The binder covered a largely helical surface of its target, a response regulator transcription factor from Micromonospora echinospora. At the centre lay a hydrophobic patch, bordered by arginines and by a loop bearing a tryptophan.

Target sequence, possibly one domain of the protein: MIDTITCCCHRDHLTPRELDVVELVALGMSNERIAERLSLSPHTVATHISTAMRRVGAVNRVALVARCYMLRLLTADSWPPVTSGRRCVT

Starting minibinder of 87 residues: SEEFEIALRIASRALGVSEETLRKNKKARELIFAMSAFLSFFSNALKRLEKEGKELPEEEREEALEGLATDFEEAIRDVREALREAS

Here is the predicted structure of the unmutated complex.
Amino acid sequence: MIDTITCCCHRDHLTPRELDVVELVALGMSNERIAERLSLSPHTVATHISTAMRRVGAVNRVALVARCYMLRLLTADSWPPVTSGRRCVT
Amino acid sequence: SEEFEIALRIASRALGVSEETLRKNKKARELIFAMSAFLSFFSNALKRLEKEGKELPEEEREEALEGLATDFEEAIRDVREALREAS
Repeated sequence: MIDTITCCCHRDHLTPRELDVVELVALGMSNERIAERLSLSPHTVATHISTAMRRVGAVNRVALVARCYMLRLLTADSWPPVTSGRRCVT
Repeated sequence: SEEFEIALRIASRALGVSEETLRKNKKARELIFAMSAFLSFFSNALKRLEKEGKELPEEEREEALEGLATDFEEAIRDVREALREAS
């Protein structure tokens, strides 16, 4: 059972915008490409990636995607990969 | 796990070190585990795409593969650095 404790522990890990960025990282997009896609500056994208890495304990982009997958923040049930849409339930 | 052995083999070949050397280094093992979870993620996503009978446009596929290869090379460099720190 994916219980409320696991969901609550991840509730504030990543913002919706950070999750949007992670989805595009999982597709192999560069920060510049992500910035164009989301209408953000490349600096803002880099900040989102850096913040997401710190929150999930990832030291590189591969680890970021892997951690999000293991934490069930990112799903492989479709292509393109998408965030799960899960919310913390208490 | 199968993905872990694949990632271990890839890192061993890329770095020119034995799989046993990689297994003995805790930081290298952790990095290789992340690489294996990454491979598992993509294997599952590609199996889903195949089951749905879909293909990415060639340009999108090539761009994604280039980006993923770049990210994977970064992970391999991190494994090399973990080995250097132990020596």

Structures and binding effects alike were computed rather than measured, with a model scoring each interface. Binder helix 3 ran from target A63 and M70 to the loop around target W79, while helix 4 met target R33, N60 and R61. Each candidate was made by mutating the reference, the best binder so far, and was compared with it.

The first candidate, R48M with D78P, was predicted to bind more weakly. In helix 3, methionine still lay against target D77 but lost the arginine's hydrogen bond to its backbone. In helix 4, proline gave up the hydrogen bond to target N60 and may also have strained the helix.

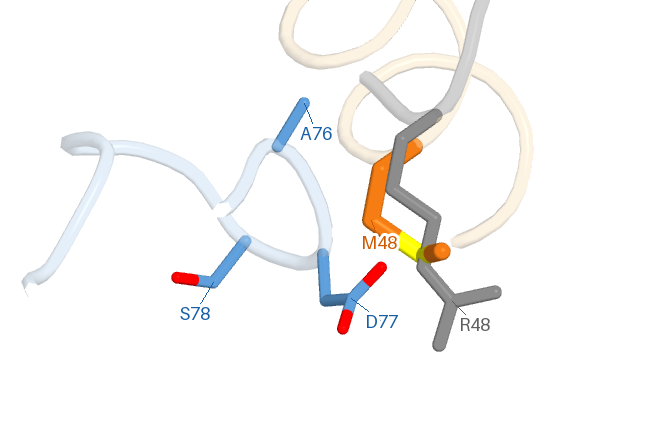
R48M beside target A76, D77 and S78, with the old side chain gray, the new one orange and target residues blue. Only one of the repeated predictions is pictured each time, with dashes for its possible hydrogen bonds; some don't hold up in repeat predictions, and the text doesn't count them.

With A34R, F38L, F72Y and E74Y together, predicted binding was far weaker. The original residues had lain along target N60, V62, A63 and V65, and the model could not place the mutant reliably. Shrinking binder F38 or adding positive charge near the target's arginines may have contributed.

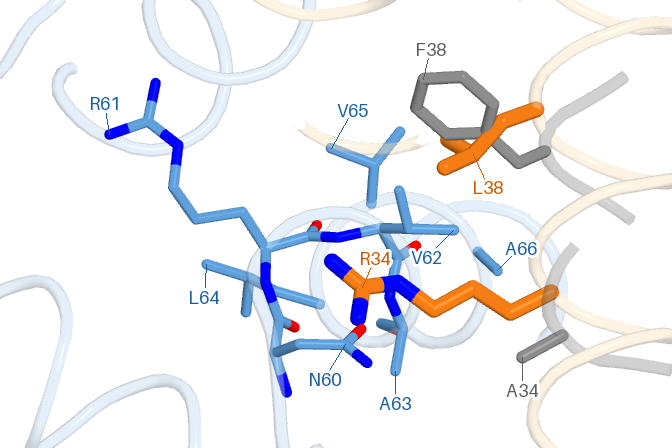
F38L and A34R laid onto the earlier design's pose, near target V62, A63 and V65.

A37V alone was predicted to bind more tightly and became the reference. Like alanine, this helix 3 valine rested on target A66 and M70, and its extra methyl groups probably filled the hydrophobic space better. Binder F72 also settled against target V62.

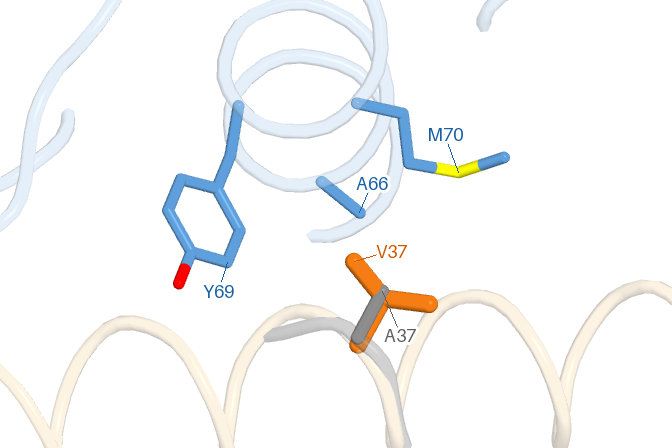
A37V with target A66, Y69 and M70.

Pairing S40I with F41W left the score essentially unchanged, and the reference stood. Isoleucine only grazed target Y69, where serine had made no lasting contact. Tryptophan kept most of the phenylalanine's partners in the central patch, including target A26, V65 and L74, but lost target A76, so the larger ring brought no evident advantage.

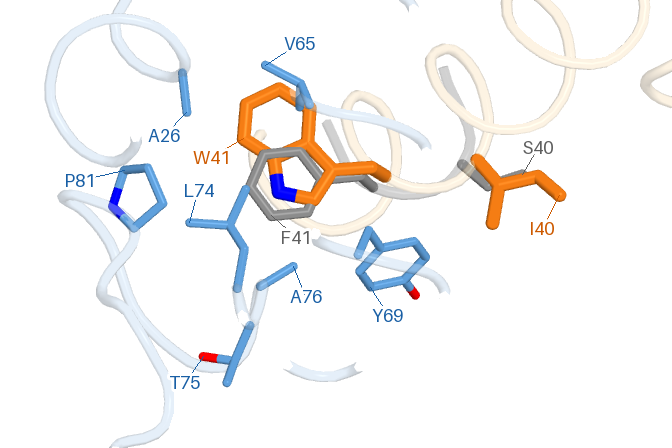
F41W and S40I among target A26, V65, Y69 and L74.

The candidate carrying L31Y and F41V was inferior by the score. Tyrosine leaned more firmly on target V59, but valine reached only target Y69 in the central patch. Binder N44 also lost its hydrogen bond to that tyrosine, and binder V37 left target M70, suggesting a poorer seating of helix 3.

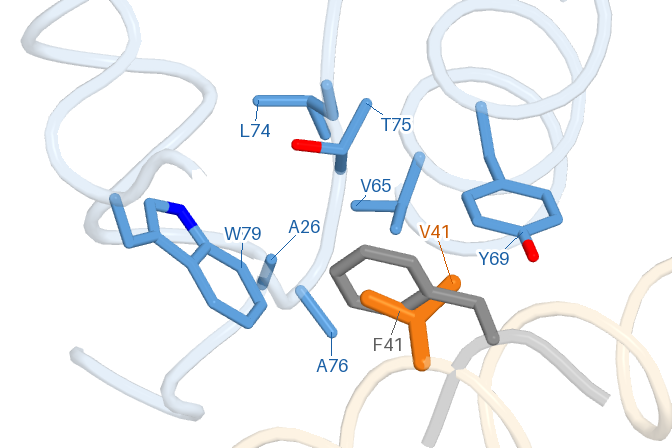
F41V with target A26, V65, Y69 and L74.

F42P with L49I made binding less likely, by the model. Isoleucine preserved the leucine's contact with target W79, whereas proline lost the phenylalanine's. Neighbouring binder F41 came away from target A26, V65 and L74, as might be expected if proline distorted helix 3. A new salt bridge from binder E60 to target R37 evidently did not compensate.

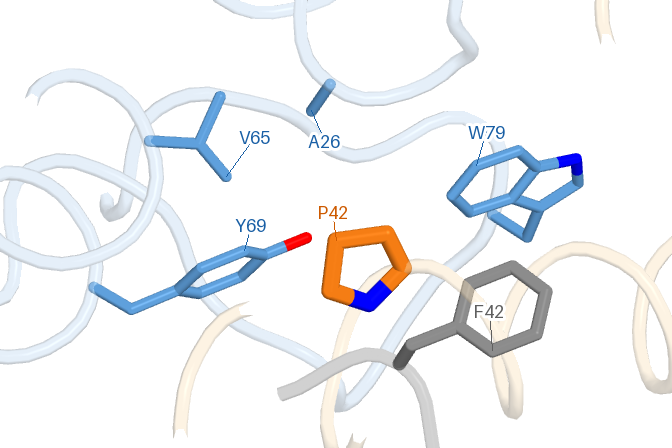
F42P near target A26, Y69 and W79.

Predicted binding was weaker for V37I combined with F41Y. Isoleucine kept target A66 but exchanged M70 for Y69, and tyrosine gained target T75 while losing V65 and P81. The hydrogen bond from binder N44 disappeared as well. Enlarging two residues a helical turn apart may have crowded the patch.

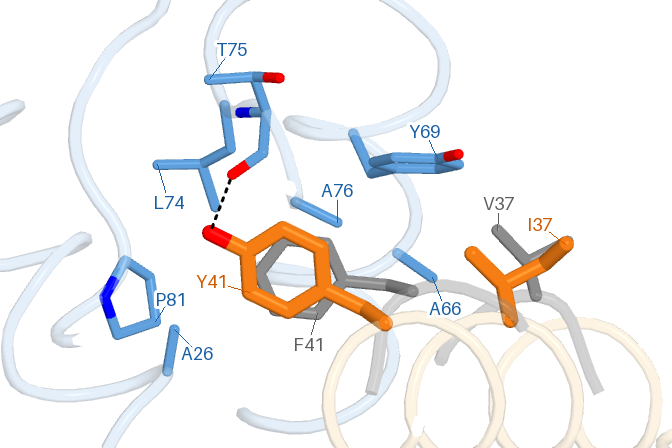
F41Y and V37I with target A66, Y69, L74 and T75.

A candidate with E60S and D78R was far inferior by the score. Binder E60 had only brushed target W79, while binder D78 had hydrogen-bonded to target N60. No dependable arrangement emerged for the mutant, so new contacts could not explain the result, although both candidates that replaced D78 had fared badly.

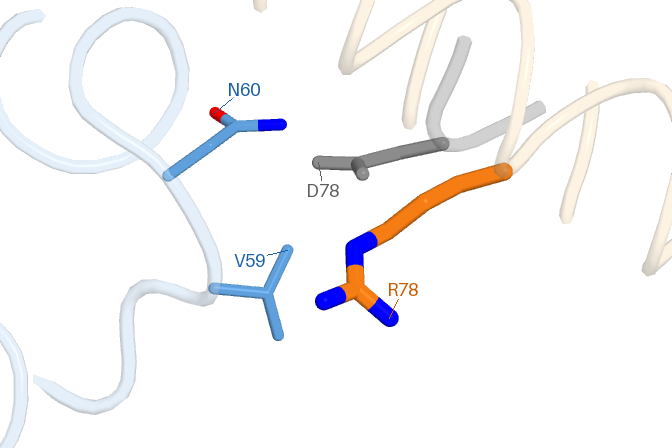
D78R beside target V59 and N60.

The combination of F42L, A45D, L68V and E74K was predicted to bind more weakly. Binder positions 42 and 45 both lost target W79, lysine let go of target N60, and position 68 stayed marginal. The aspartate formed a hydrogen bond to target Y69, but binder F41 again withdrew from target A26, V65 and L74. A smaller neighbour and a charge beside the hydrophobic patch may have unsettled it.

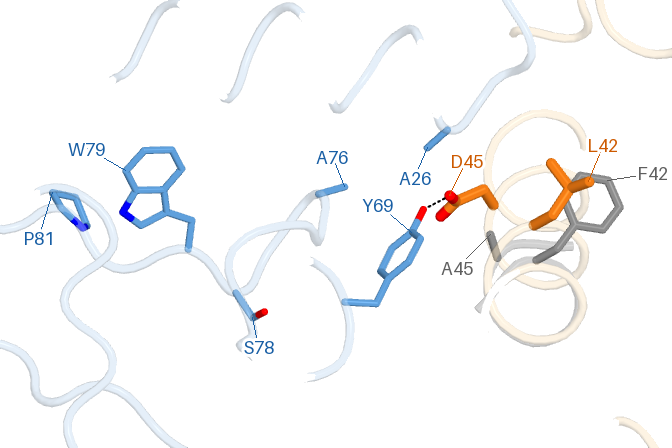
A45D and F42L with target A26, Y69, A76 and W79.

With A34D and T70R, predicted binding was stronger, and both mutations entered the reference. The helix 3 aspartate retained the alanine's contact with target A63 and added a salt bridge to target R67. Binder position 70, in helix 4, made no persistent contact before or after. Charge pairing was therefore the likelier explanation, though it was not tested alone.

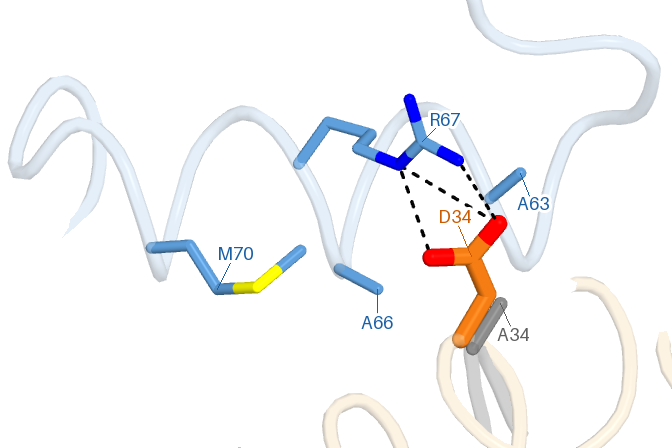
A34D beside target A63 and R67.

D34P with F41N scored about the same as the reference and was not retained. Proline stayed on target A63 without the salt bridge, and asparagine held only target Y69 and A76. New packing of binder M35, F38 and A45 against target V62, A26 and P81, respectively, may have offset these losses. The contacts did not fully explain this tolerance, but a ring at position 41 was apparently dispensable in this setting.

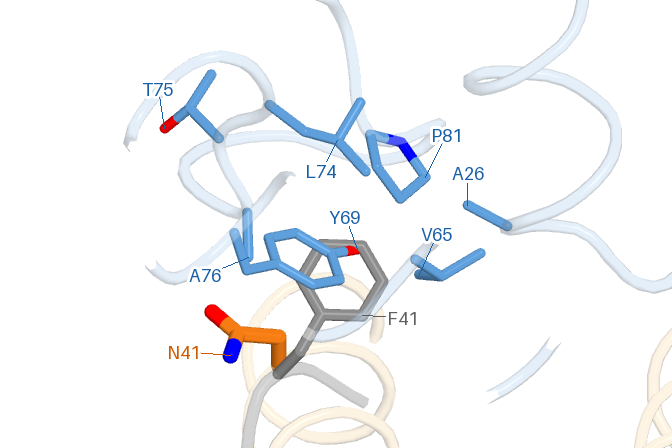
F41N among target A26, V65, Y69 and A76.

E63A made no appreciable difference to predicted binding and was set aside. It removed a salt bridge between helix 4 and target R33, leaving an alanine that scarcely reached the target. That ion pair probably contributed little, as is common for charges exposed to water.

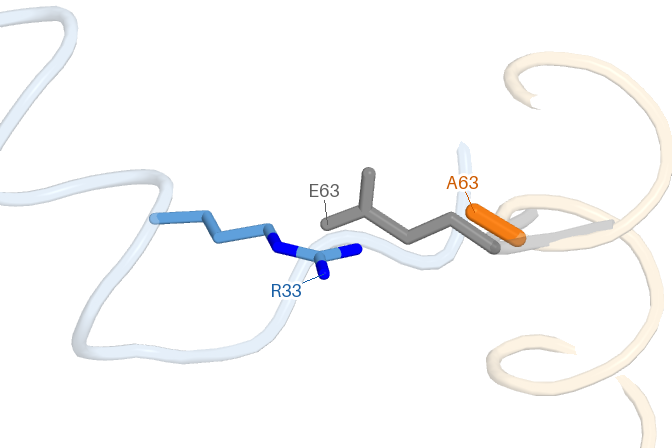
E63A opposite target R33.

The candidate bearing L31M and A64Y was superior by the score and replaced the reference. Methionine, like the leucine before it, only skimmed target V59. In helix 4, alanine had hardly reached target L27 and G28, whereas tyrosine packed against target L27 and W79, while binder F42 lost its own contact with the tryptophan. A ring spanning these hydrophobic side chains was the more plausible source of the gain.

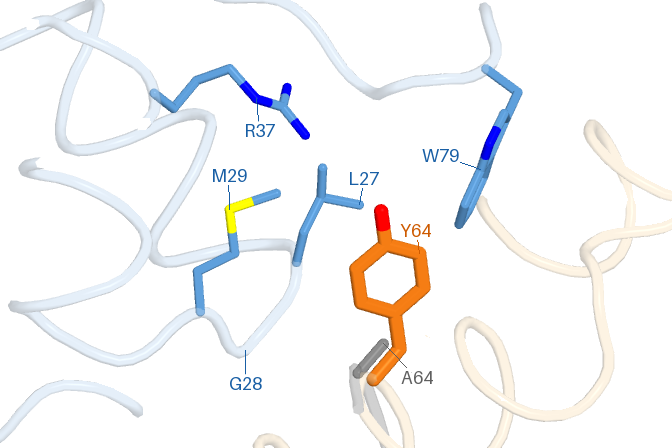
A64Y with target L27, G28 and W79.

For R48N, predicted binding was about equal to that of the reference, which was kept. The shorter side chain remained against target D77 and S78 and hydrogen-bonded to the backbone of target A76 instead of D77. One bond to the loop seemed to substitute for the other.

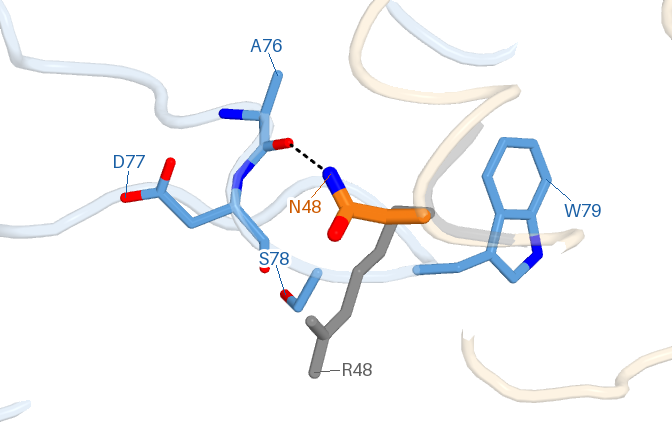
R48N beside target A76, D77 and S78.

F33Y, R48M, E52A and F72M together left the score roughly level and were not carried forward. Tyrosine kept the phenylalanine's contact with target M70, binder M72 sat closer on target V62, and alanine gave up the glutamate's faint contact with the target loop. Binder M48 again lost the backbone hydrogen bond. Its tolerance here suggested that D78P had been the greater liability in the first candidate.

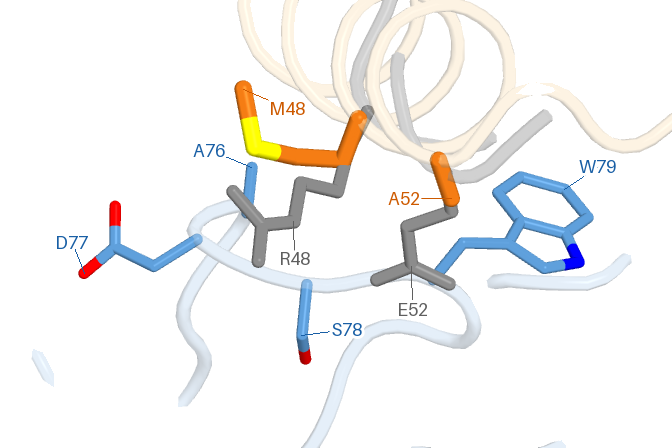
R48M and E52A near target D77, S78 and W79.

A candidate combining E30S, N44R, A45Q and R48N was more likely to bind, by the model, and became the reference. Serine came just within reach of target R67. Arginine preserved the hydrogen bond to target Y69 and added packing on target A76. Glutamine kept the alanine's contact with target W79, reached target P81 and bonded to the backbone of target S78. Binder N48 and K54 bonded to the backbone at target A76 and W79, respectively. Since R48N alone had been neutral, the gain probably required its companions, which extended hydrogen bonding along the loop.

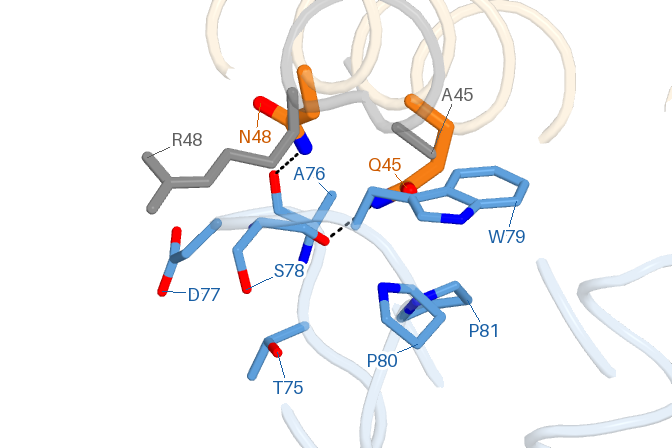
R48N and A45Q with target A76, S78, W79 and P81.

With N48F, L49Y, E63W and G67T, the binder was predicted to bind far more weakly. The rings at positions 48 and 49 both lay against target W79, but the hydrogen bonds from binder N48, E52 and K54 to the loop backbone vanished. Tryptophan forfeited the salt bridge to target R33, while threonine gained a hydrogen bond to the backbone of target G28. Because E63A had been tolerated, lost loop bonds or excess bulk seemed likelier causes than the missing charge.

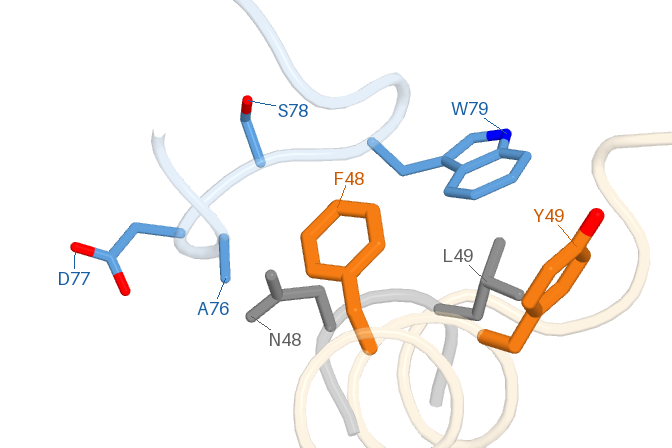
N48F and L49Y beside target A76, S78 and W79.

The best design overall thus carried E30S, L31M, A34D, A37V, N44R, A45Q, R48N, A64Y and T70R. It was far superior to the starting binder by the score, and its interface was modelled with confidence.

Final sequence: SEEFEIALRIASRALGVSEETLRKNKKARSMIFDMSVFLSFFSRQLKNLEKEGKELPEEEREEYLEGLARDFEEAIRDVREALREAS

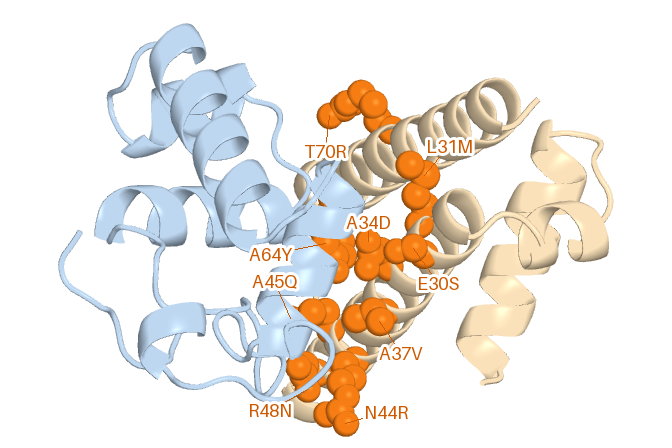
The whole final complex, with the target pale blue, the binder pale orange and side chains that differ from the start as orange spheres.

Taken together, the predictions favored a hydrophobic face on binder helix 3, with F33, V37, F38 and F41 covering the patch around target V65, A66, Y69 and M70. Valine at position 37 was the only gain isolated by a single mutation. No candidate replacing binder F41 improved the score, although those with tryptophan or asparagine held level. Around this core, the favored designs placed an acid at binder position 34 opposite target R67, an aromatic ring at position 64 against target L27 and W79, and hydrogen-bond donors at positions 44, 45 and 48 facing target Y69 and the loop backbone.

The predictions also favored keeping binder D78 against target N60, whereas the salt bridge to target R33 appeared optional. The changes to avoid, all inferred from combined mutations, were proline or leucine at binder position 42, an acid at 45, joint enlargement of 37 and 41, arginine at 34 alongside a smaller residue at 38, and bulky rings at 48 and 49 at the expense of hydrogen bonds to the target loop.